The target is a bacterial EPS-associated transcriptional regulator of the MarR family: MSASAEESSLRVLRLLEKNPQLTQRELAVELGVSLGKANYCVQALLTKGFIKLQNFRGSNNKLAYAYLLTPSGIAAKSNLALSFLQIKMAEYERLRAEIELLQRETGVVALHGGVVNQMDVT

The starting binder is a nanobody: EVQLVESGGGTVQPGGSLRLSCEVSGTIDDIEAMGWDRQAPGKQRELVATISWFGVTEYADSVKGRFAISRDKDKNTVYLEMNNLKPEDTAVYYCDVNAYVGDDVKPYHSWGQGTQVTVSS

Computed backbone of the complex, before any changes:
Amino acid sequence: MSASAEESSLRVLRLLEKNPQLTQRELAVELGVSLGKANYCVQALLTKGFIKLQNFRGSNNKLAYAYLLTPSGIAAKSNLALSFLQIKMAEYERLRAEIELLQRETGVVALHGGVVNQMDVT
Amino acid sequence: EVQLVESGGGTVQPGGSLRLSCEVSGTIDDIEAMGWDRQAPGKQRELVATISWFGVTEYADSVKGRFAISRDKDKNTVYLEMNNLKPEDTAVYYCDVNAYVGDDVKPYHSWGQGTQVTVSS
Repeated sequence: MSASAEESSLRVLRLLEKNPQLTQRELAVELGVSLGKANYCVQALLTKGFIKLQNFRGSNNKLAYAYLLTPSGIAAKSNLALSFLQIKMAEYERLRAEIELLQRETGVVALHGGVVNQMDVT
Repeated sequence: EVQLVESGGGTVQPGGSLRLSCEVSGTIDDIEAMGWDRQAPGKQRELVATISWFGVTEYADSVKGRFAISRDKDKNTVYLEMNNLKPEDTAVYYCDVNAYVGDDVKPYHSWGQGTQVTVSS
């Protein structure tokens, strides 16, 4: 399962949780992706049973509908958030290590949590 | 302009079947959703069935198991198959659509003129 697919699923679930009445085009705009990609993500979540469509009558009897998170969708959102947090923490640790290596190589020292650092310049 | 033309209404005996159709024409870029409403004389208009862009359907409790909504994407046409009809189903049936015109992010809603369905004992 790719991290990009997990990230997209999490973002869609968050958006629909905040605003269940987003249309196809509104969702694509909020995600910053093509209409086709947004629809693919929504279809995947519908197929997995993480969201369901609920129709209702809007103002002036207009046809309206909302994407509601199912209990499994709420659980999936929580699991995806935890999984993505772990990925981001690992990325942070790798980046921190690379920055520390570059600092030693260049002699540039960064303040770490307000602690005064010793500089090892040659 | 968006135009909706309903057809397929008529008179049928209880237990009978009818198939309504609604063709959407005019200048549209895409369809967000389509549906069927009905209004009996002296009663409020009610939502009967809907089908979303993704093909997800929903029905009023009073028609579940008897009515089926479907769509032909190539023709921008929505159908309502009505089975085991009852006198309580007598009403004018309206097609409606949420369709996109141009680059707007919100769809435009339109109604049809309606087609009469009469279930007589």

The site spans target helices carrying Gln24, Arg25, Asn39, Val42 and Leu46, and strands carrying Leu53, Asn55, Arg57, Lys62, Leu63 and Tyr65. The nanobody meets it with all three CDR loops and some framework residues. Numbering is sequential along each chain and follows no antibody scheme. Every structure and binding outcome here comes from computation, with nothing measured. Each candidate makes a substitution in the working design, the best one so far.

Problem: What is the expected effect on binding of changing glutamate 32 to proline in CDR1?

Solution: It is expected to diminish binding greatly. The binder's Glu32 rests against target Thr23 and hydrogen-bonds to target Gln24 and Tyr65. With proline, the complex cannot be modelled reliably. Proline lacks the carboxylate for those bonds and may also distort the loop.

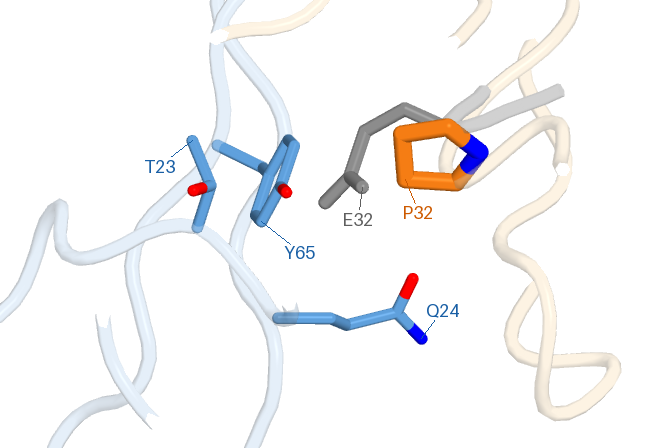
Glutamate 32 to proline, with the old side chain gray, the new one orange, and target Thr23, Gln24 and Tyr65 blue. In every panel, a dashed line is a polar contact in that particular model; the discussion ignores those that don't recur across predictions.

Problem: Would histidine 109 to glycine, in CDR3, count as an affinity-maturing change?

Solution: Yes, it is predicted to mature affinity, and it joins the working design. His109 lies against target Lys62, which glycine only grazes. However, binder Pro107 gains a backbone hydrogen bond to that lysine, and binder Asp96 meets target Leu63. Removing the ring may let the loop settle closer.

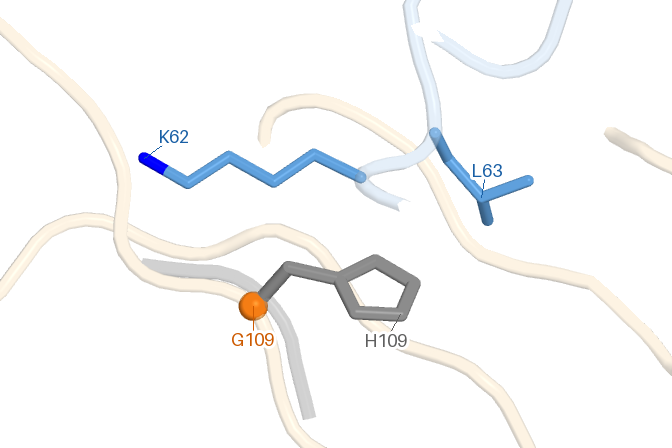
Histidine 109 to glycine, beside target Lys62 and Leu63.

Problem: What is the expected binding outcome of tyrosine 100 to lysine in CDR3?

Solution: Binding is predicted to diminish. Tyr100 hydrogen-bonds to target Thr23 and the backbone of Gln24 and Arg25, and leans on Arg25. Lysine merely touches Thr23, and binder Glu32 loses a hydrogen bond to target Gln24. A flexible cation probably suits the neighbouring arginine less than an aromatic ring does.

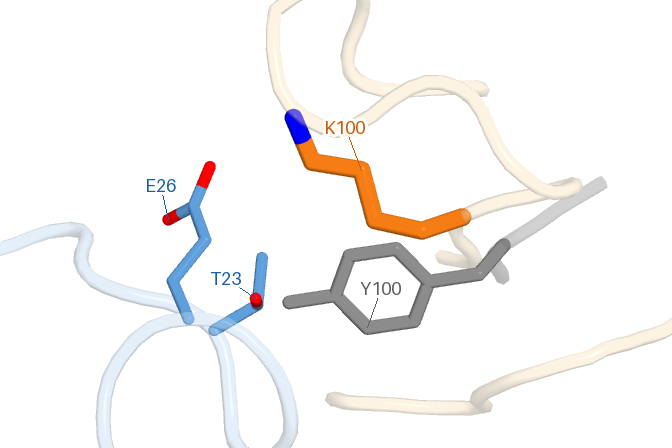
Tyrosine 100 to lysine near target Thr23 and Glu26, with the old binder laid onto the new pose.

Problem: Is phenylalanine 54 to proline, in CDR2, favourable or unfavourable for binding?

Solution: It is predicted to be favourable, and it is carried forward. Phe54 spreads across target Asn39, Val42, Leu46, Leu53, Tyr65 and Tyr67, whereas proline touches only the leucines. The binder's adjacent Trp53 takes over Asn39 and Val42. The compact proline may make room for the tryptophan while stiffening the loop.

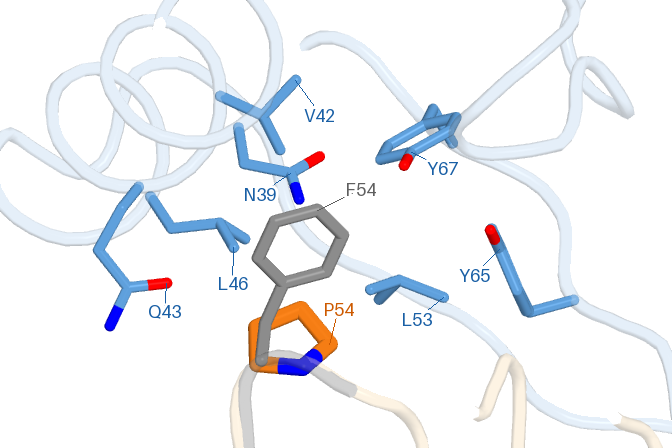
Phenylalanine 54 to proline, among target residues including Asn39, Val42, Leu46 and Leu53.

Problem: Does a candidate with glutamate 58 to lysine, in CDR2, bind worse than the working design?

Solution: Yes, it is predicted to be far worse. Glu58 lies along target Gln54 and Asn55 and hydrogen-bonds to the Asn55 backbone. The lysine candidate finds no dependable placement. Lysine's side chain cannot accept a hydrogen bond as a carboxylate does, which may be the difficulty.

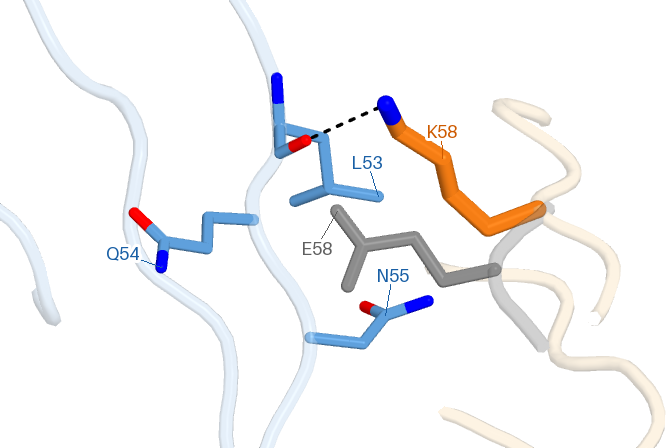
Glutamate 58 to lysine, beside target Leu53, Gln54 and Asn55.

Problem: Is glutamate 58 to arginine tolerated without loss of affinity?

Solution: No, predicted affinity falls sharply. Arginine still touches target Asn55, but gives up the bond to its backbone and the contact with Gln54. Binder Pro107 also loses its bond to target Lys62. Like lysine, arginine offers hydrogen-bond donors where the strand seems to need an acceptor.

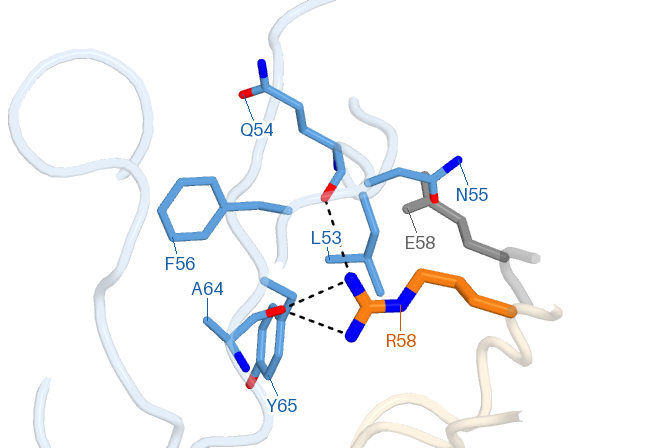
Glutamate 58 to arginine, with target residues including Gln54, Asn55 and Phe56.

Problem: How is glutamate 32 to glutamine expected to affect binding?

Solution: It is expected to weaken binding greatly. Glutamine keeps hydrogen bonds to target Gln24 and Tyr65, but loses the bond to the Gln24 backbone and the packing against Thr23 and Gln24. Binder Ile31 and Trp53 also lose their bonds to target Gln24 and Tyr65, respectively. Since both proline and this similarly shaped amide fare badly, the carboxylate itself appears important.

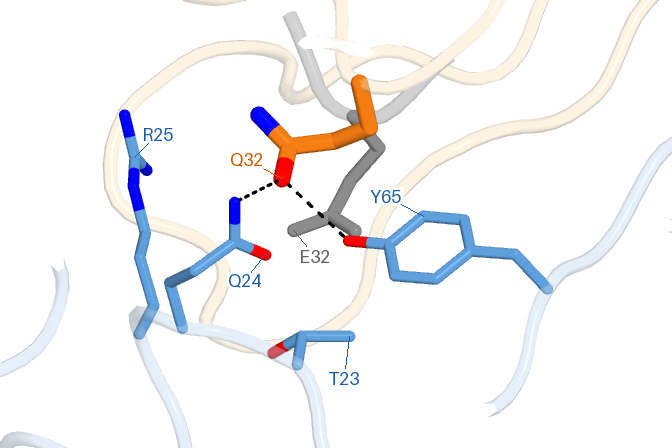
Glutamate 32 to glutamine, beside target Thr23, Gln24, Arg25 and Tyr65.

Problem: Would tryptophan 53 to tyrosine, in CDR2, mature affinity?

Solution: No, it severely erodes predicted affinity. Trp53 fits against target Gln24, Asn39, Val42 and Tyr65 and hydrogen-bonds to Tyr65. Tyrosine reaches target Tyr67 but loses Val42 and that bond, while binder Val56 loses its backbone bond to target Asn55. The larger indole probably helps seat the whole loop.

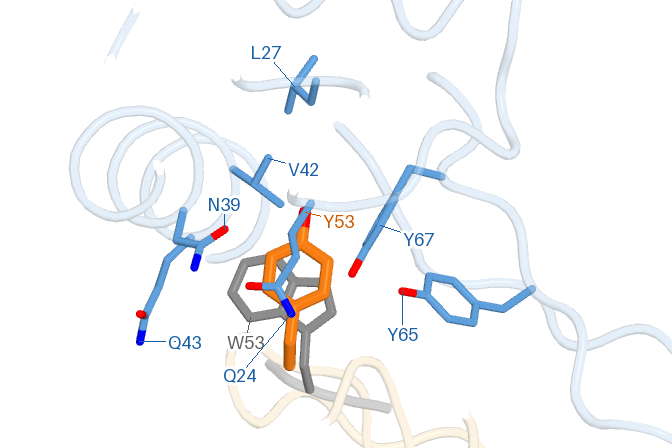
Tryptophan 53 to tyrosine, among target residues including Gln24, Asn39, Val42, Tyr65 and Tyr67.

Problem: What binding outcome is expected from isoleucine 31 to valine in CDR1?

Solution: Binding is predicted to improve, and valine enters the working design. Both residues bond to target Gln24 through their backbone, and the only new contact is between binder Ser52 and target Tyr65. The contacts do little to explain the gain.

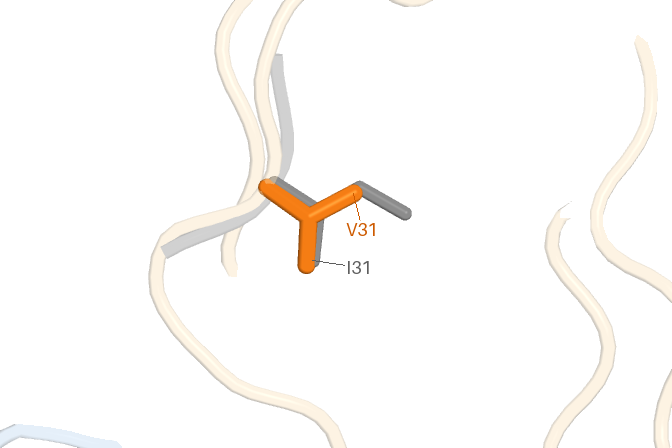
Isoleucine 31 to valine, with no target residue close enough to draw.

Problem: Is aspartate 96 to glycine, in CDR3, favourable or unfavourable for binding?

Solution: Neither; it looks neutral in the prediction, so aspartate stays. Asp96 forms a salt bridge with target Arg57 and touches Leu63. Glycine loses the bridge and scarcely reaches the leucine, which binder Trp111 now contacts. The bridge may be dispensable because binder Asp37 also pairs with Arg57.

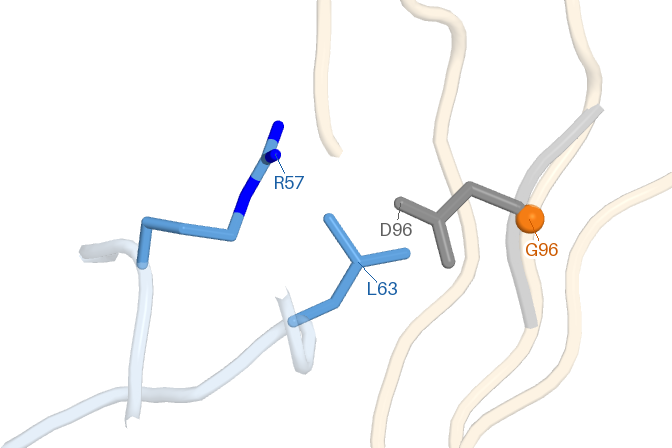
Aspartate 96 to glycine, beside target Arg57 and Leu63.

Problem: Does a candidate with proline 54 to tryptophan bind worse than the working design?

Solution: Yes, its modelled binding is worse. Beyond proline's partners, target Leu46 and Leu53, tryptophan reaches Gln24, Asn39, Val42, Gln43 and Tyr67. Yet binder Val31 and Glu32 lose hydrogen bonds to target Gln24, and binder Asp30 leaves target Leu35. The bulky ring seems to gain its contacts at the expense of CDR1.

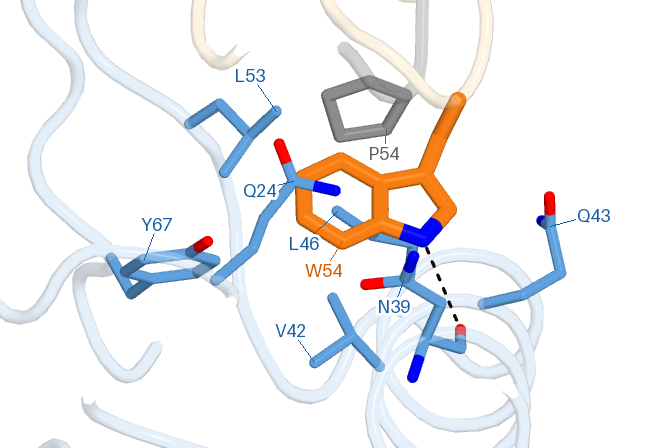
Proline 54 to tryptophan, among target residues including Gln24, Asn39, Leu46 and Leu53.

Problem: Is proline 54 to leucine tolerated without loss of affinity?

Solution: No, affinity is predicted to drop. Leucine keeps target Leu46 and Leu53 and adds Gln43, but binder Asp30 again leaves target Leu35, and binder Glu32 loses its bond to target Tyr65. Being hydrophobic is apparently insufficient here, and proline's size or rigidity may matter more.

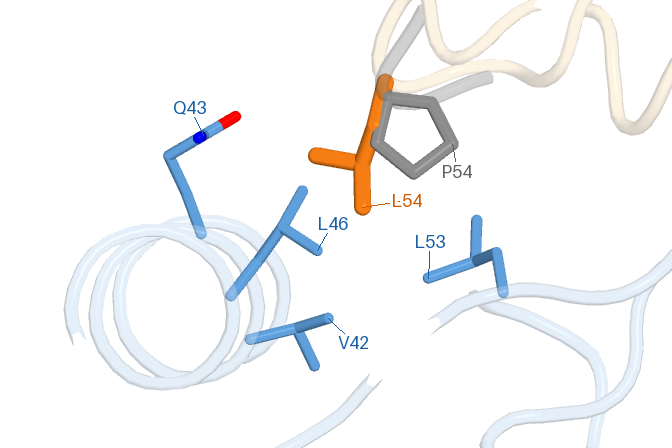
Proline 54 to leucine, beside target Val42, Gln43, Leu46 and Leu53.

Problem: What effect on binding is expected from glycine 35 to arginine in CDR1?

Solution: Binding is expected to diminish greatly. Gly35 only brushes target Leu63, and with arginine no trustworthy arrangement of the complex emerges. A long cation probably lacks room here and may be repelled by target Arg57. A residue that makes little contact is not necessarily free to grow.

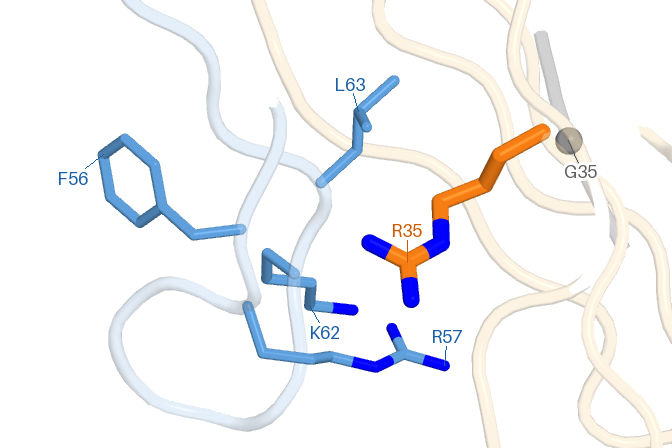
Glycine 35 to arginine, near target Phe56, Arg57, Lys62 and Leu63.

Problem: Would proline 54 to histidine be an affinity-maturing substitution?

Solution: No, computed affinity erodes steeply. Histidine touches target Asn39, Val42 and Leu46 but lacks proline's contact with Leu53. Binder Glu32 loses its hold on target Tyr65, and binder Ser52 its bond to target Asn55. As with tryptophan and leucine, a larger residue seems to unsettle polar contacts elsewhere.

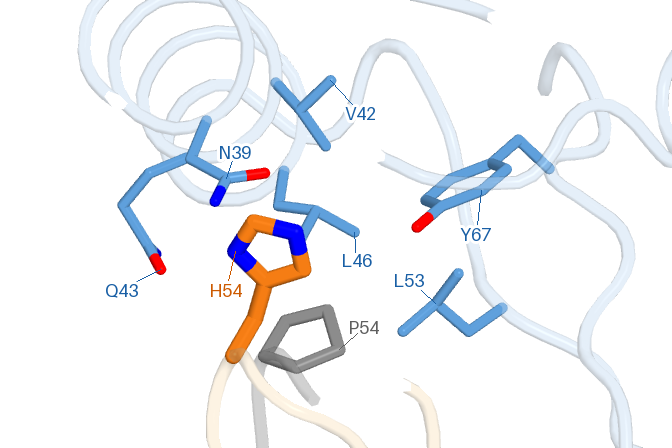
Proline 54 to histidine, among target residues including Asn39, Val42, Leu46 and Leu53.

Problem: What is the expected binding outcome of aspartate 104 to glutamate in CDR3?

Solution: Predicted binding is about the same, and aspartate is retained. Either residue hydrogen-bonds to target Arg25 through its own backbone, so a longer side chain of the same charge plausibly matters little. Binder Tyr100 loses its bond to the Arg25 backbone without evident cost.

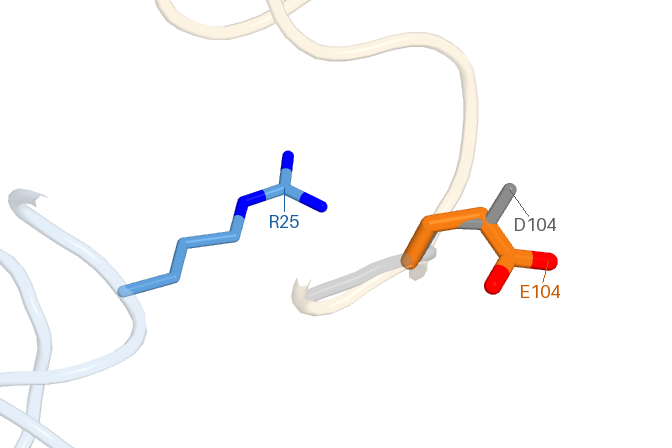
Aspartate 104 to glutamate, beside target Arg25.

Problem: Is tyrosine 108 to lysine, in CDR3, favourable or unfavourable for binding?

Solution: Neither; it is modelled as neutral and is not adopted. Neither residue makes lasting contact with the target, which probably explains why such different side chains are accepted. The only contact lost is the packing of binder Glu32 against target Gln24.

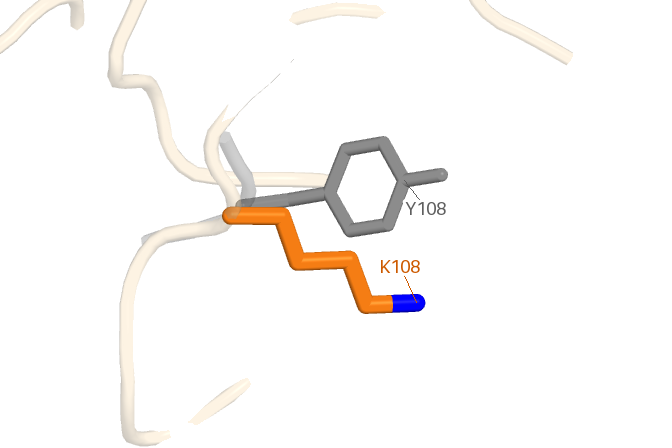
Tyrosine 108 to lysine, with no target residue near enough to show.

Problem: Does a candidate with glutamate 58 to asparagine bind worse than the working design?

Solution: Yes, its predicted binding is far worse. Asparagine hydrogen-bonds to target Asn55, but lacks glutamate's bond to that residue's backbone and its contact with Gln54. Binder Ser52 also loses its bond to Asn55. Asparagine is neutral, so added positive charge cannot explain every loss here; glutamate's reach and carboxylate probably both count.

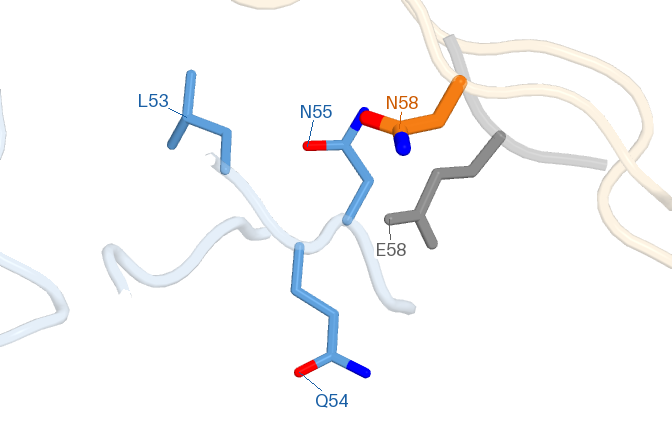
Glutamate 58 to asparagine, beside target Leu53, Gln54 and Asn55.

Problem: Is aspartate 96 to asparagine tolerated without loss of affinity?

Solution: Yes, predicted affinity is essentially unchanged, and the working design stays as it is. Asparagine keeps the contact with target Leu63 while giving up the salt bridge to Arg57. Together with the glycine candidate, this suggests that the charge at this position contributes little.

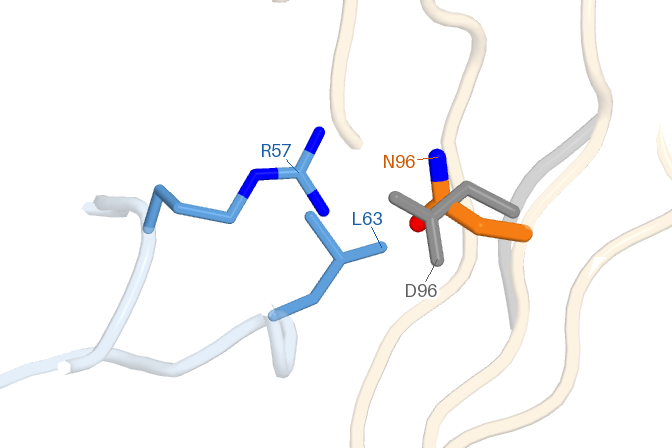
Aspartate 96 to asparagine, beside target Arg57 and Leu63.

The best design combines histidine 109 to glycine, phenylalanine 54 to proline and isoleucine 31 to valine, and is predicted to bind far better than the start: EVQLVESGGGTVQPGGSLRLSCEVSGTIDDVEAMGWDRQAPGKQRELVATISWPGVTEYADSVKGRFAISRDKDKNTVYLEMNNLKPEDTAVYYCDVNAYVGDDVKPYGSWGQGTQVTVSS

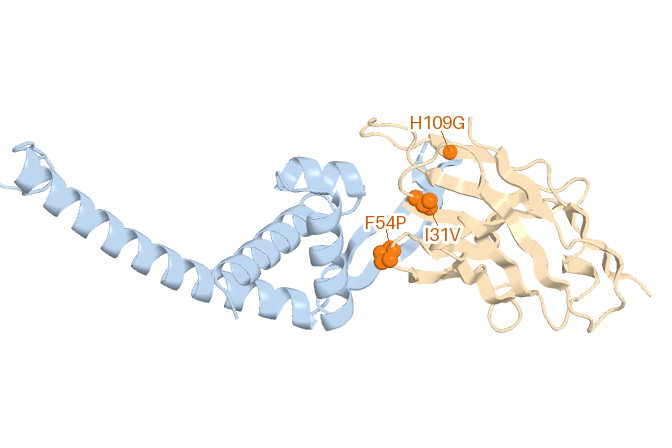
The final complex, with the target pale blue, the binder pale orange and the side chains that differ from the start as orange spheres.

Against this target, the predictions favour a binder anchored by particular acidic and aromatic side chains. Binder Glu32 bonds to target Gln24 and Tyr65, and binder Glu58 reaches the backbone of target Asn55. Binder Trp53 lies across target Gln24, Asn39, Val42 and Tyr65, while binder Tyr100 engages target Thr23 and Arg25. Even conservative replacements at binder positions 32 and 53 carry a large predicted cost.

Around these anchors, the predictions favour smaller binder residues: proline at 54 against target Leu46 and Leu53, glycine at 109 and valine at 31. Binder positions 96, 104 and 108 accept the substitutions tried without benefit. The changes to avoid are lysine or arginine at 58, arginine at 35, lysine at 100, amides in place of the anchoring glutamates, and larger side chains at 54, where extra local contact comes with lost hydrogen bonds elsewhere.